Researcher: The target is a DUF4277 domain-containing protein from Cyanophyceae: MAHLPQQIISERIDDVVLLLEVMKKMGLPEILNQYLPRHWKQEGLDWGWVACIWLSYIISQGDHRKVRVREWVEQRHYTIEQVCGIKIRETDFTDDRLGILLKRLSKPETWK

The starting antibody Fv, numbered sequentially along each chain, is: VH: EVKLVESGGDLVKPGGSLKLSCAASGFTFSGYWMSWVRQTPDKRLEWVATINSDGSKTYYPDSVKGRFTISRDNAKNTLYLQIDSLKSEDTAIYFCARDEDPIIMSYWGQGTSVTVSS VL: DIVMTQSPATLSVTPGDRVSLSCRASQTVEIYLHWYQQKSHESPRLLIKFADTLESGIPSRFSGSGSGSDFTLSINSVEPEDVGVYYCQNIYKPPPTFGGGTKLEIK

Co-folded model of the target and the binder:
């Protein structure tokens, strides 16, 4: 039995691992990125991953409200990063980021 | 309280140079993109430079590219604009602005006045 | 560069009036359109972000609408403190450009 780190990070997983693995295997983040190119000032996650992680929140919690998504992601930060192989910034799931995404998804121009 | 205080504006002759400063306080400066916007005497607003949070990317309009240099010192919480080869059309009030979530200019300073005249 | 055209140049109103300010872009800016208010001797202040989202601390009498290339800022009951110049700004592509402004004044 090996004892490696002095610090232990514990996170509530819920169904997040399964949901994210399925979306990743489908290639859903990459497909969405083709329709949702980054803004020239955008740092952090591509829109495909923001969308997929938000969808996982909705499915897992039964709640579509933007204001709670940020906290949910923060509580599962390590798990999401490890499963998806991504880096999450504090600003990736703000109300503004989620609002931009929702507006873009609702516009027919996005899907052309 | 977010505060942005510009300084360094002056009366200069055409062809001259000037360095503007913007002192930032009340927020984590190194986490934000910053911009310079100028207001000409006819009250038109013109974006002149943007810098990302660590200073690795800068953006300029063609009208100032090659003459203006935006920079930042995150250790001193200070944004800079070096203005070279000044022209009369550069006469303006220069504002610094904090980009809230890098696509919104949510907080603006009070501005510093630059006048280019012979 | 994307040209932002605002109309009217000046709008004279009576307190309590409902007013609409127009901003038109020379090409689509999608949702990347912001509105600013500038009062006399002050710096610009953000009012509306992403075409229709009210900035925190801005009175609810202000609203925005539109997407693509045609945008409207509305004030449903003008108050005397609303006097100033209103600017729209595209931030869709560099360079981010501002409209020429609409001056709102009281009769």
């Amino acid at each position: 039995m090996a004892h490696l780190p002095q610090q232990i990070i514990s996170e509530r997983i819920d169904d997040v691992v399964l949901l994210l693995e399925v979306m990743k295997k489908m290639g859903l983040p990459e497909i969405l990125n083709q329709y949702l190119p980054r803004h020239w000032k955008q740092e952090g996650l591509d829109w495909g991953w923001v969308a997929c992680i938000w969808l996982s929140y909705i499915i897992s919690q039964g709640d579509h409200r933007k204001v709670r998504v940020r906290e949910w992601v923060e509580q599962r930060h390590y798990t999401i990063e490890q499963v998806c192989g991504i880096k999450i910034r504090e600003t990736d799931f703000t109300d503004d980021r989620l609002g931009i995404l929702l507006k873009r998804l609702s516009k027919p121009e996005t899907w052309k | 309280e977010v505060k942005l205080v510009e300084s360094g504006g002056d009366l200069v002759k055409p062809g001259g140079s000037l360095k503007l400063s913007c002192a930032a306080s009340g927020f984590t400066f190194s986490g934000y993109w910053m911009s310079w916007v100028r207001q000409t005497p006819d009250k038109r607003l013109e974006w002149v430079a943007t810098i990302n949070s660590d200073g690795s990317k800068t953006y300029y309009p063609d009208s100032v590219k090659g003459r203006f240099t935006i920079s930042r010192d995150n250790a001193k919480n200070t944004l800079y604009l070096q203005i070279d080869s000044l022209k009369s059309e550069d006469t303006a009030i220069y504002f610094c602005a904090r980009d809230e979530d890098p696509i919104i200019m949510s907080y603006w300073g009070q501005g510093t006045s630059v006048t280019v005249s012979s | 560069d994307i040209v932002m055209t605002q109309s009217p140049a000046t709008l004279s109103v009576t307190p309590g009036d409902r007013v609409s300010l127009s901003c038109r872009a020379s090409q689509t800016v999608e949702i990347y359109l912001h509105w600013y208010q500038q009062k006399s001797h002050e710096s610009p202040r953000l009012l509306i972000k992403f075409a229709d989202t009210l900035e925190s601390g801005i009175p609810s009498r202000f609203s925005g609408s539109g997407s693509g290339s045609d945008f409207t800022l509305s004030i449903n009951s003008v108050e005397p403190e609303d006097v100033g110049v209103y600017y729209c700004q595209n931030i869709y592509k560099p360079p981010p450009t501002f409209g020429g402004g609409t001056k709102l004044e009281i009769k």

Modeller: All structures and binding effects here are computed predictions, not measurements.

Researcher: Round one changes VH tryptophan 33 to glutamine, VH proline 102 to aspartate and VL tyrosine 92 to asparagine.

Modeller: This is predicted to be advantageous, and becomes the template. In CDR-H3, VH Pro102 hardly reaches the target, whereas aspartate forms salt bridges with target Arg89 and Arg97, a plausible source of the gain. VH Gln33 in CDR-H1 trades packing for a hydrogen bond to target Lys41's backbone. VL Asn92 keeps a backbone bond to target Trp40.

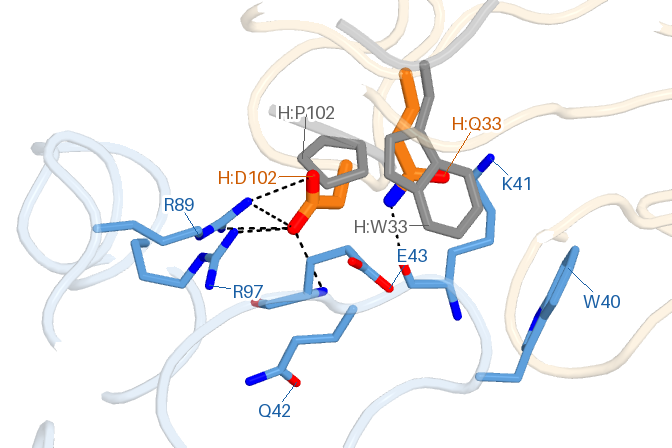
VH proline 102 to aspartate and tryptophan 33 to glutamine near target Lys41, Arg89 and Arg97, with old side chains gray, new ones orange and the target blue. Here and below, any dashes link polar atoms that lie close in one sampled model; a bond that most other predictions lack is treated as absent in the text.

Researcher: What about VH serine 35 to leucine and aspartate 101 to arginine, with VL aspartate 52 to threonine and proline 96 to valine?

Modeller: They are expected to hurt badly, and no reliable complex emerges. Arginine brings positive charge near target Arg97, while CDR-L2 loses VL Asp52's salt bridge to target Lys103. Either could contribute.

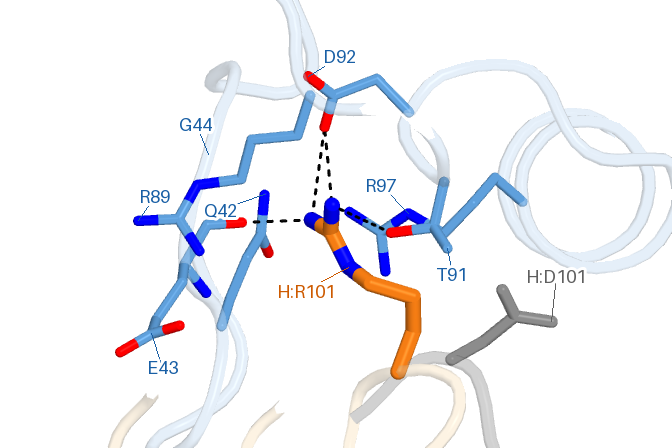
VH aspartate 101 to arginine, with target Arg89 and Arg97.

Researcher: Next come VH aspartate 101 to lysine, VH aspartate 102 to tryptophan and VL proline 94 to methionine.

Modeller: The set is predicted to be damaging. VH Lys101 makes no lasting contact, and VH Trp102 gains packing but forfeits both arginine salt bridges. VL Met94 still lies against target Trp40. Bulk apparently cannot replace the acids.

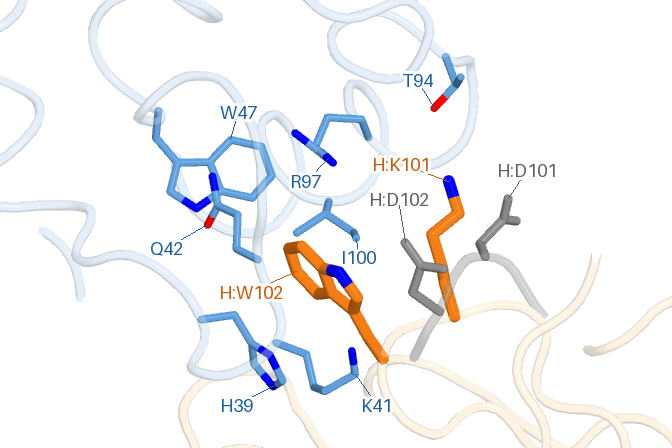
VH aspartate 102 to tryptophan and aspartate 101 to lysine near target Trp47 and Arg97, with the old binder overlaid on the new pose.

Researcher: And VH aspartate 101 to serine, VH aspartate 102 to serine and VL tyrosine 32 to serine?

Modeller: These are predicted to be very damaging, leaving the pose uncertain. Serine supplies neither the charge that pairs with the target's arginines nor the CDR-L1 ring that rests on target His39.

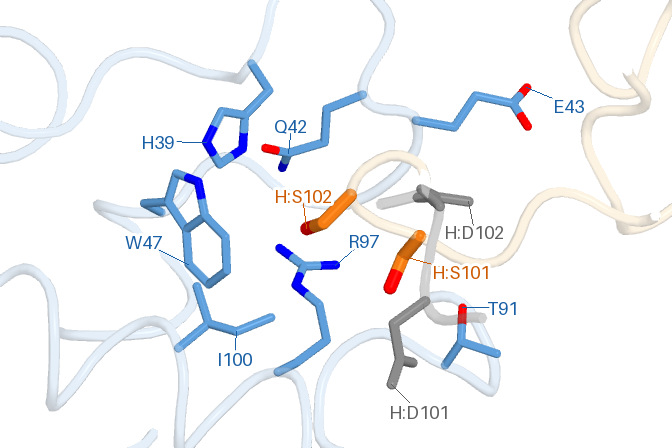
VH aspartate 101 to serine and aspartate 102 to serine, with target Arg97.

Researcher: Round five takes VH glutamine 33 to phenylalanine, VH aspartate 102 to proline and VL tyrosine 32 to phenylalanine.

Modeller: That is expected to hurt. VH Phe33 packs on target Lys41 and Glu43, and VL Phe32 extends its reach to target Ile100 and Arg104. Proline, however, removes the salt bridges, which may outweigh that packing.

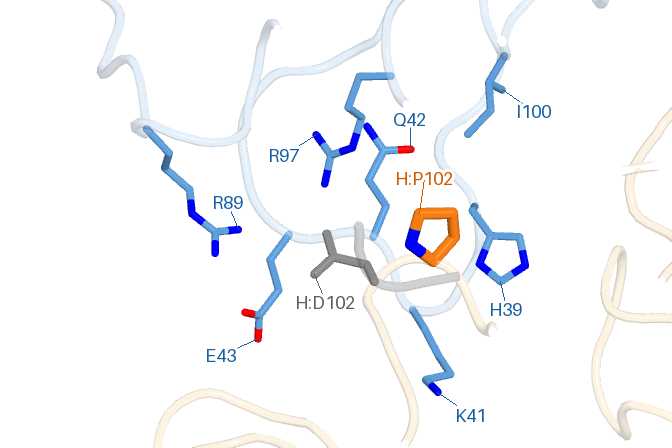
VH aspartate 102 to proline, with target Arg89 and Arg97.

Researcher: How about VH aspartate 101 to glutamate and isoleucine 103 to tyrosine, plus VL threonine 28 to valine and isoleucine 31 to arginine?

Modeller: The combination is predicted to be severely damaging, with no dependable pose. Glutamate preserves charge but lengthens the side chain, and arginine puts a positive group where VL Ile31 meets target Lys103. The cause stays unresolved.

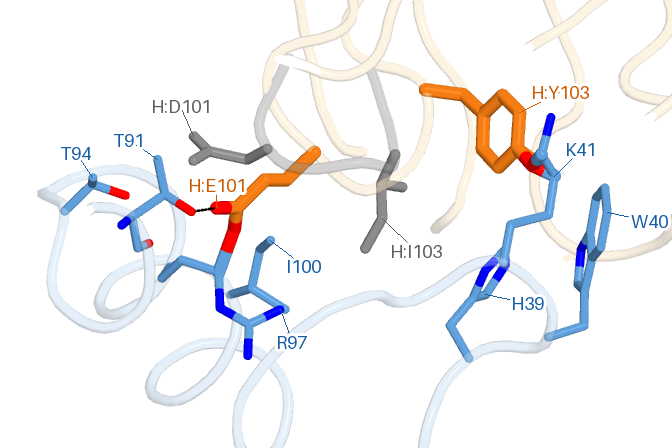
VH aspartate 101 to glutamate and isoleucine 103 to tyrosine, with target His39 and Arg97.

Researcher: Then VH glutamate 100 to tyrosine, VH aspartate 101 to glycine and VL aspartate 52 to threonine?

Modeller: They are expected to hurt greatly, and the complex cannot be placed reliably. Three acids disappear, including those bonding to target Thr94 and Lys103, and glycine may loosen CDR-H3.

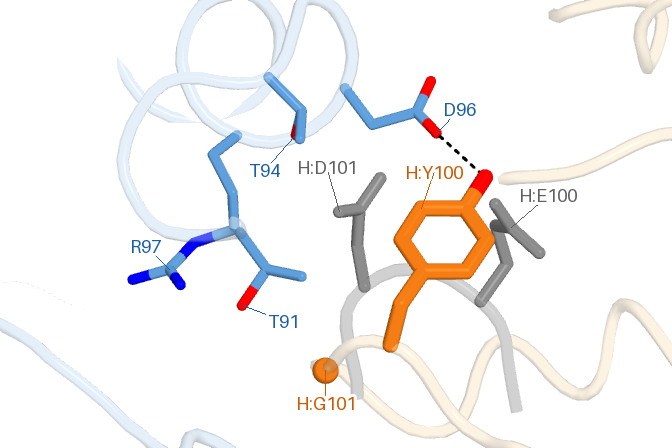
VH aspartate 101 to glycine and glutamate 100 to tyrosine, with target Thr94 and Asp96.

Researcher: Round eight has VH phenylalanine 29 to isoleucine, glutamine 33 to tryptophan and isoleucine 103 to phenylalanine, with VL isoleucine 91 to leucine.

Modeller: These mutations are expected to help, and all enter the template. VH Ile103 touches only target His39, while phenylalanine also reaches Lys41, Gln42, Trp47 and Ile100, seemingly filling a pocket. VH Trp33 regains its packing and its hydrogen bond to target Glu43, and VH Asp101 now pairs with target Arg89. VL Leu91 keeps the backbone bonds to target His39 and Trp40, while VH Ile29 makes no contact. No single mutation can take the credit.

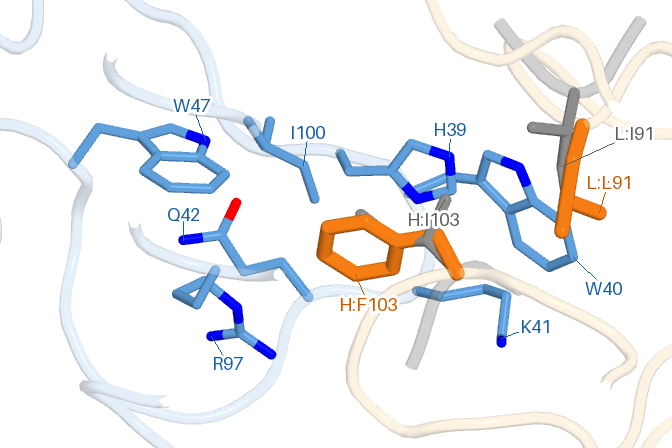
VH isoleucine 103 to phenylalanine and VL isoleucine 91 to leucine, with target His39, Trp40 and Trp47.

Researcher: What of VH glycine 31 to serine, tryptophan 33 to phenylalanine and phenylalanine 103 to glycine, with VL proline 96 to alanine?

Modeller: Together they are predicted to be damaging. Glycine vacates the pocket, VH Phe33 cannot hydrogen bond to target Glu43, and VL Ala96 in CDR-L3 only grazes target Trp40. Smaller side chains probably leave gaps.

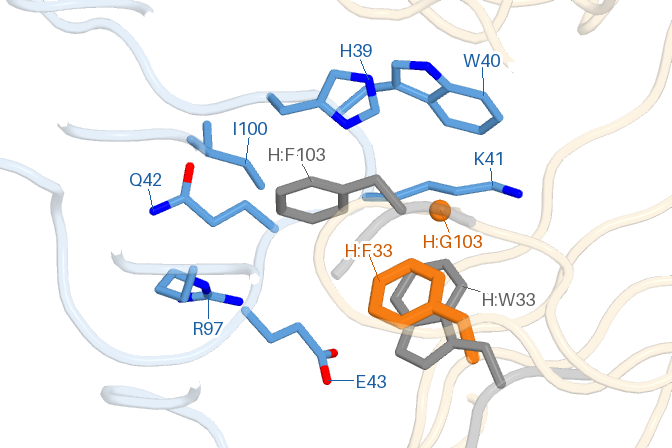
VH phenylalanine 103 to glycine and tryptophan 33 to phenylalanine, with target His39, Lys41 and Glu43.

Researcher: Round ten changes VL valine 29 to alanine, isoleucine 31 to valine and threonine 53 to aspartate.

Modeller: The trio is predicted to be advantageous, so it becomes the template. In CDR-L2, VL Asp53 turns a hydrogen bond with target Lys103 into a salt bridge beside that of VL Asp52, which may explain the gain. VL Val31 shifts from target Ile100 toward Arg104 while still touching Lys103. VL Ala29 stays off the interface.

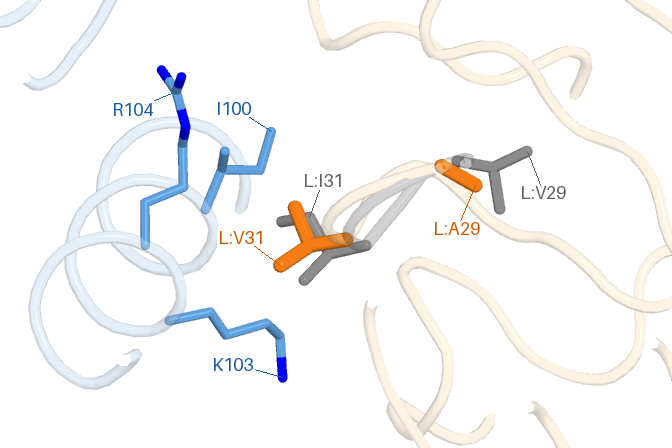
VL isoleucine 31 to valine and valine 29 to alanine, with target Ile100, Lys103 and Arg104.

Researcher: Now VH tyrosine 59 to tryptophan and aspartate 101 to asparagine, with VL phenylalanine 50 to leucine and proline 96 to tyrosine?

Modeller: This is expected to hurt. Asparagine resembles aspartate in shape but loses the salt bridges to target Arg89 and Arg97, suggesting that charge matters. VL Leu50 also loses target Asp96. VL Tyr96 adds a hydrogen bond to target Lys41, apparently too little to compensate.

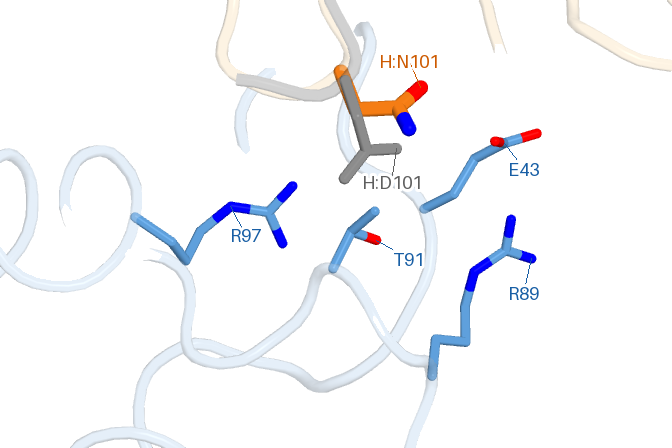
VH aspartate 101 to asparagine, with target Arg89, Thr91 and Arg97.

Researcher: And VH phenylalanine 103 to isoleucine, with VL valine 31 to proline and proline 96 to alanine?

Modeller: That is predicted to be highly damaging. Isoleucine reaches only target His39 and Lys41, VL Pro31 leaves target Lys103 and Arg104, and VL Ala96 lets go of target Trp40. Packing thins at three sites together.

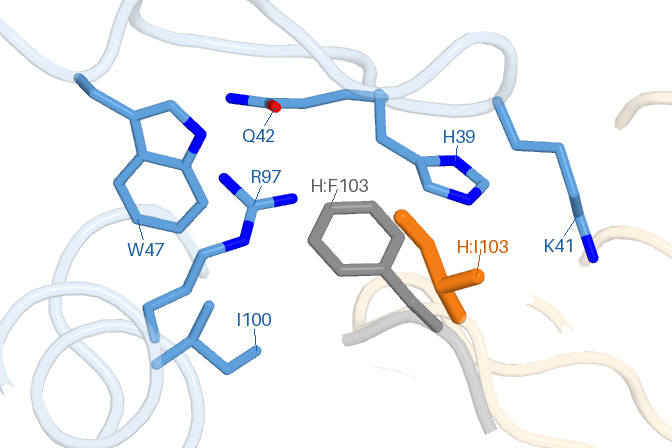
VH phenylalanine 103 to isoleucine, with target His39, Lys41, Trp47 and Ile100.

Researcher: Round thirteen takes VH serine 53 to threonine, aspartate 99 to methionine and aspartate 102 to proline.

Modeller: These are expected to hurt severely. Both new CDR-H3 residues touch target Lys41, but the salt bridges from VH Asp99 to that lysine and from VH Asp102 to target Arg97 vanish. Nonpolar contact seems a poor substitute.

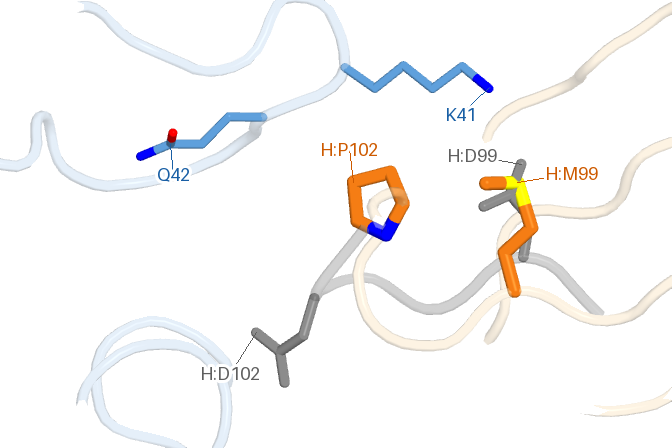
VH aspartate 102 to proline and aspartate 99 to methionine near target Lys41, with the old binder overlaid on the new pose.

Researcher: What about VH tyrosine 59 to isoleucine, with VL tyrosine 32 to leucine and phenylalanine 50 to arginine?

Modeller: Losing these three rings is predicted to be very damaging. VL Arg50 gains a salt bridge to target Asp96 but sits near target Lys103, where repulsion is plausible. VL Leu32 loses target Ile100, though VH Ile59 still touches target Trp40.

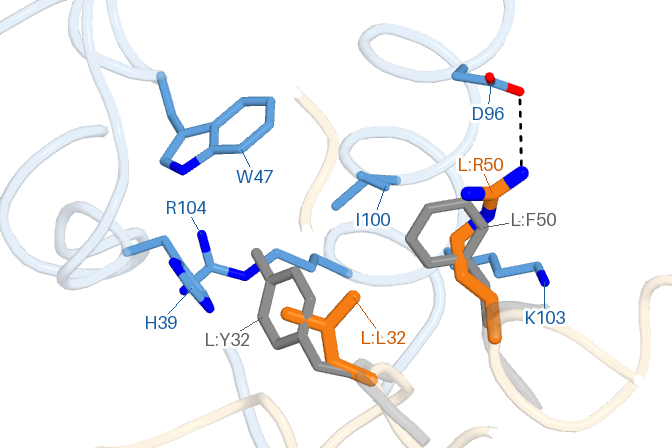
VL phenylalanine 50 to arginine and tyrosine 32 to leucine, with target Asp96, Ile100 and Lys103.

Researcher: Next are VH aspartate 99 to glutamine, VH phenylalanine 103 to aspartate and VL valine 31 to glutamine.

Modeller: They are expected to hurt badly, with no trustworthy pose. Target Lys41 loses its charged partner, and an acid replaces the ring beside target Trp47 and Ile100, where burying charge is probably costly.

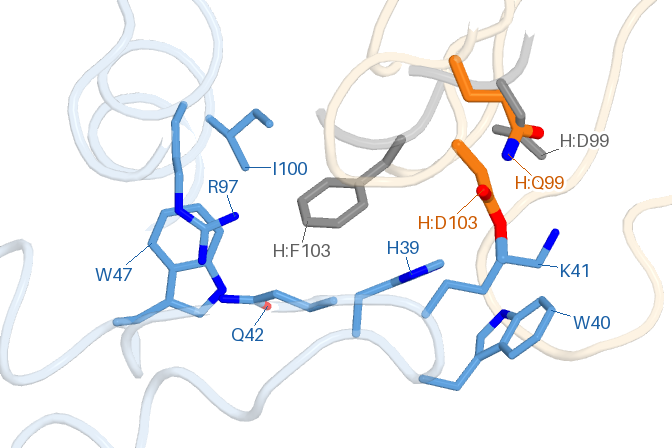
VH phenylalanine 103 to aspartate and aspartate 99 to glutamine, with target Lys41, Trp47 and Ile100.

Researcher: And VH aspartate 99 to arginine, VH aspartate 102 to leucine and VL asparagine 92 to aspartate?

Modeller: The set is predicted to be strongly damaging. VH Arg99 holds no contact, perhaps repelled by target Lys41, and VH Leu102 exchanges the Arg97 salt bridge for packing on target Gln42. VL Asp92 adds only a backbone bond to target Trp40.

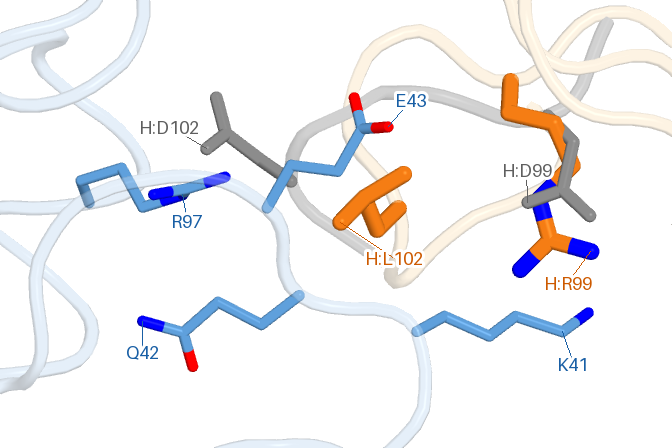
VH aspartate 102 to leucine and aspartate 99 to arginine near target Lys41 and Gln42, with the old binder overlaid on the new pose.

Researcher: Round seventeen has VH tryptophan 33 to tyrosine, aspartate 101 to glutamine and aspartate 102 to histidine, with VL aspartate 52 to glutamine.

Modeller: This is expected to hurt considerably. VH Tyr33 preserves tryptophan's contacts, but the other replacements give up salt bridges to target Arg89, Arg97 and Lys103. Polarity alone appears insufficient.

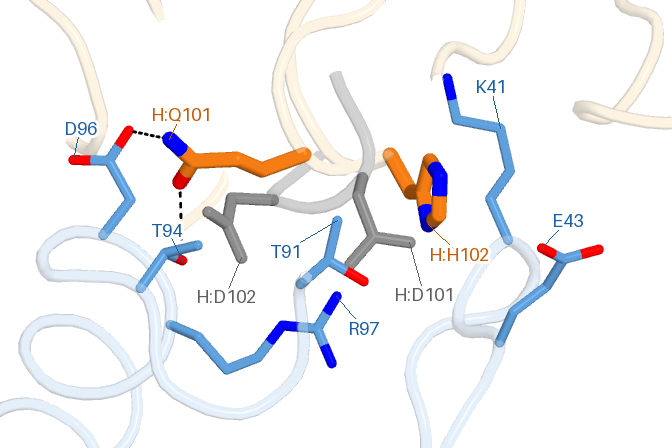
VH aspartate 102 to histidine and aspartate 101 to glutamine near target Thr94 and Arg97, with the old binder overlaid on the new pose.

Researcher: What about VH tyrosine 59 to tryptophan, VH phenylalanine 103 to tyrosine and VL leucine 91 to arginine?

Modeller: These are predicted to be very damaging. VH Tyr103 loses target Trp47 and Arg97, so its hydroxyl may fit poorly. VL Arg91 drops the backbone bond to target Trp40, although VH Trp59 still packs there.

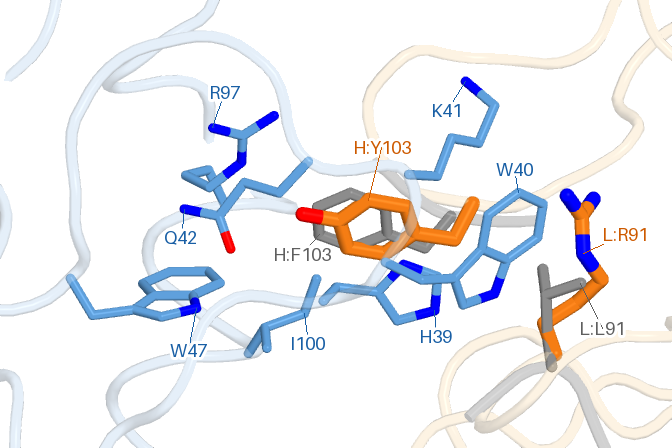
VH phenylalanine 103 to tyrosine and VL leucine 91 to arginine, with target His39, Trp40 and Trp47.

Researcher: Which design comes out best?

Modeller: The round ten template, which also builds on rounds one and eight. It has a confidently modelled interface and is predicted to be far better than the start: VH: EVKLVESGGDLVKPGGSLKLSCAASGFTISGYWMSWVRQTPDKRLEWVATINSDGSKTYYPDSVKGRFTISRDNAKNTLYLQIDSLKSEDTAIYFCARDEDDFIMSYWGQGTSVTVSS VL: DIVMTQSPATLSVTPGDRVSLSCRASQTAEVYLHWYQQKSHESPRLLIKFADDLESGIPSRFSGSGSGSDFTLSINSVEPEDVGVYYCQNLNKPPPTFGGGTKLEIK

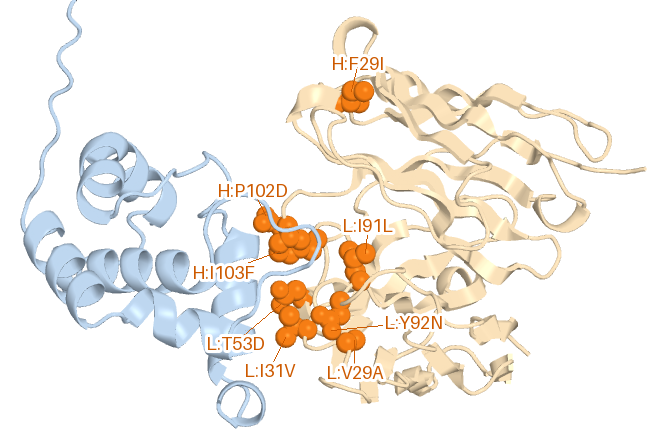
The final complex, with the target pale blue, the binder pale orange and side chains that differ from the start as orange spheres.

Researcher: So what does this target want?

Modeller: The predictions favor acids facing its basic residues: VH Asp99 for target Lys41, VH Asp101 and Asp102 for target Arg89 and Arg97, VL Asp52 and Asp53 for target Lys103, and VL Glu30 for target Arg104.

They also favor close nonpolar packing. VH Phe103 fills the space beside target His39, Trp47 and Ile100, VH Trp33 covers target Lys41 and Glu43, and VL Tyr32 and Phe50 meet target Ile100. Target Trp40 rests against VH Tyr59, VL Pro94 and VL Pro96, and bonds to VL Leu91's backbone.

They disfavor neutralizing the CDR-H3 aspartates, adding positive charge near the target's lysines and arginines, and making VH Phe103 smaller or more polar. Since every round combines mutations, each individual preference remains an inference.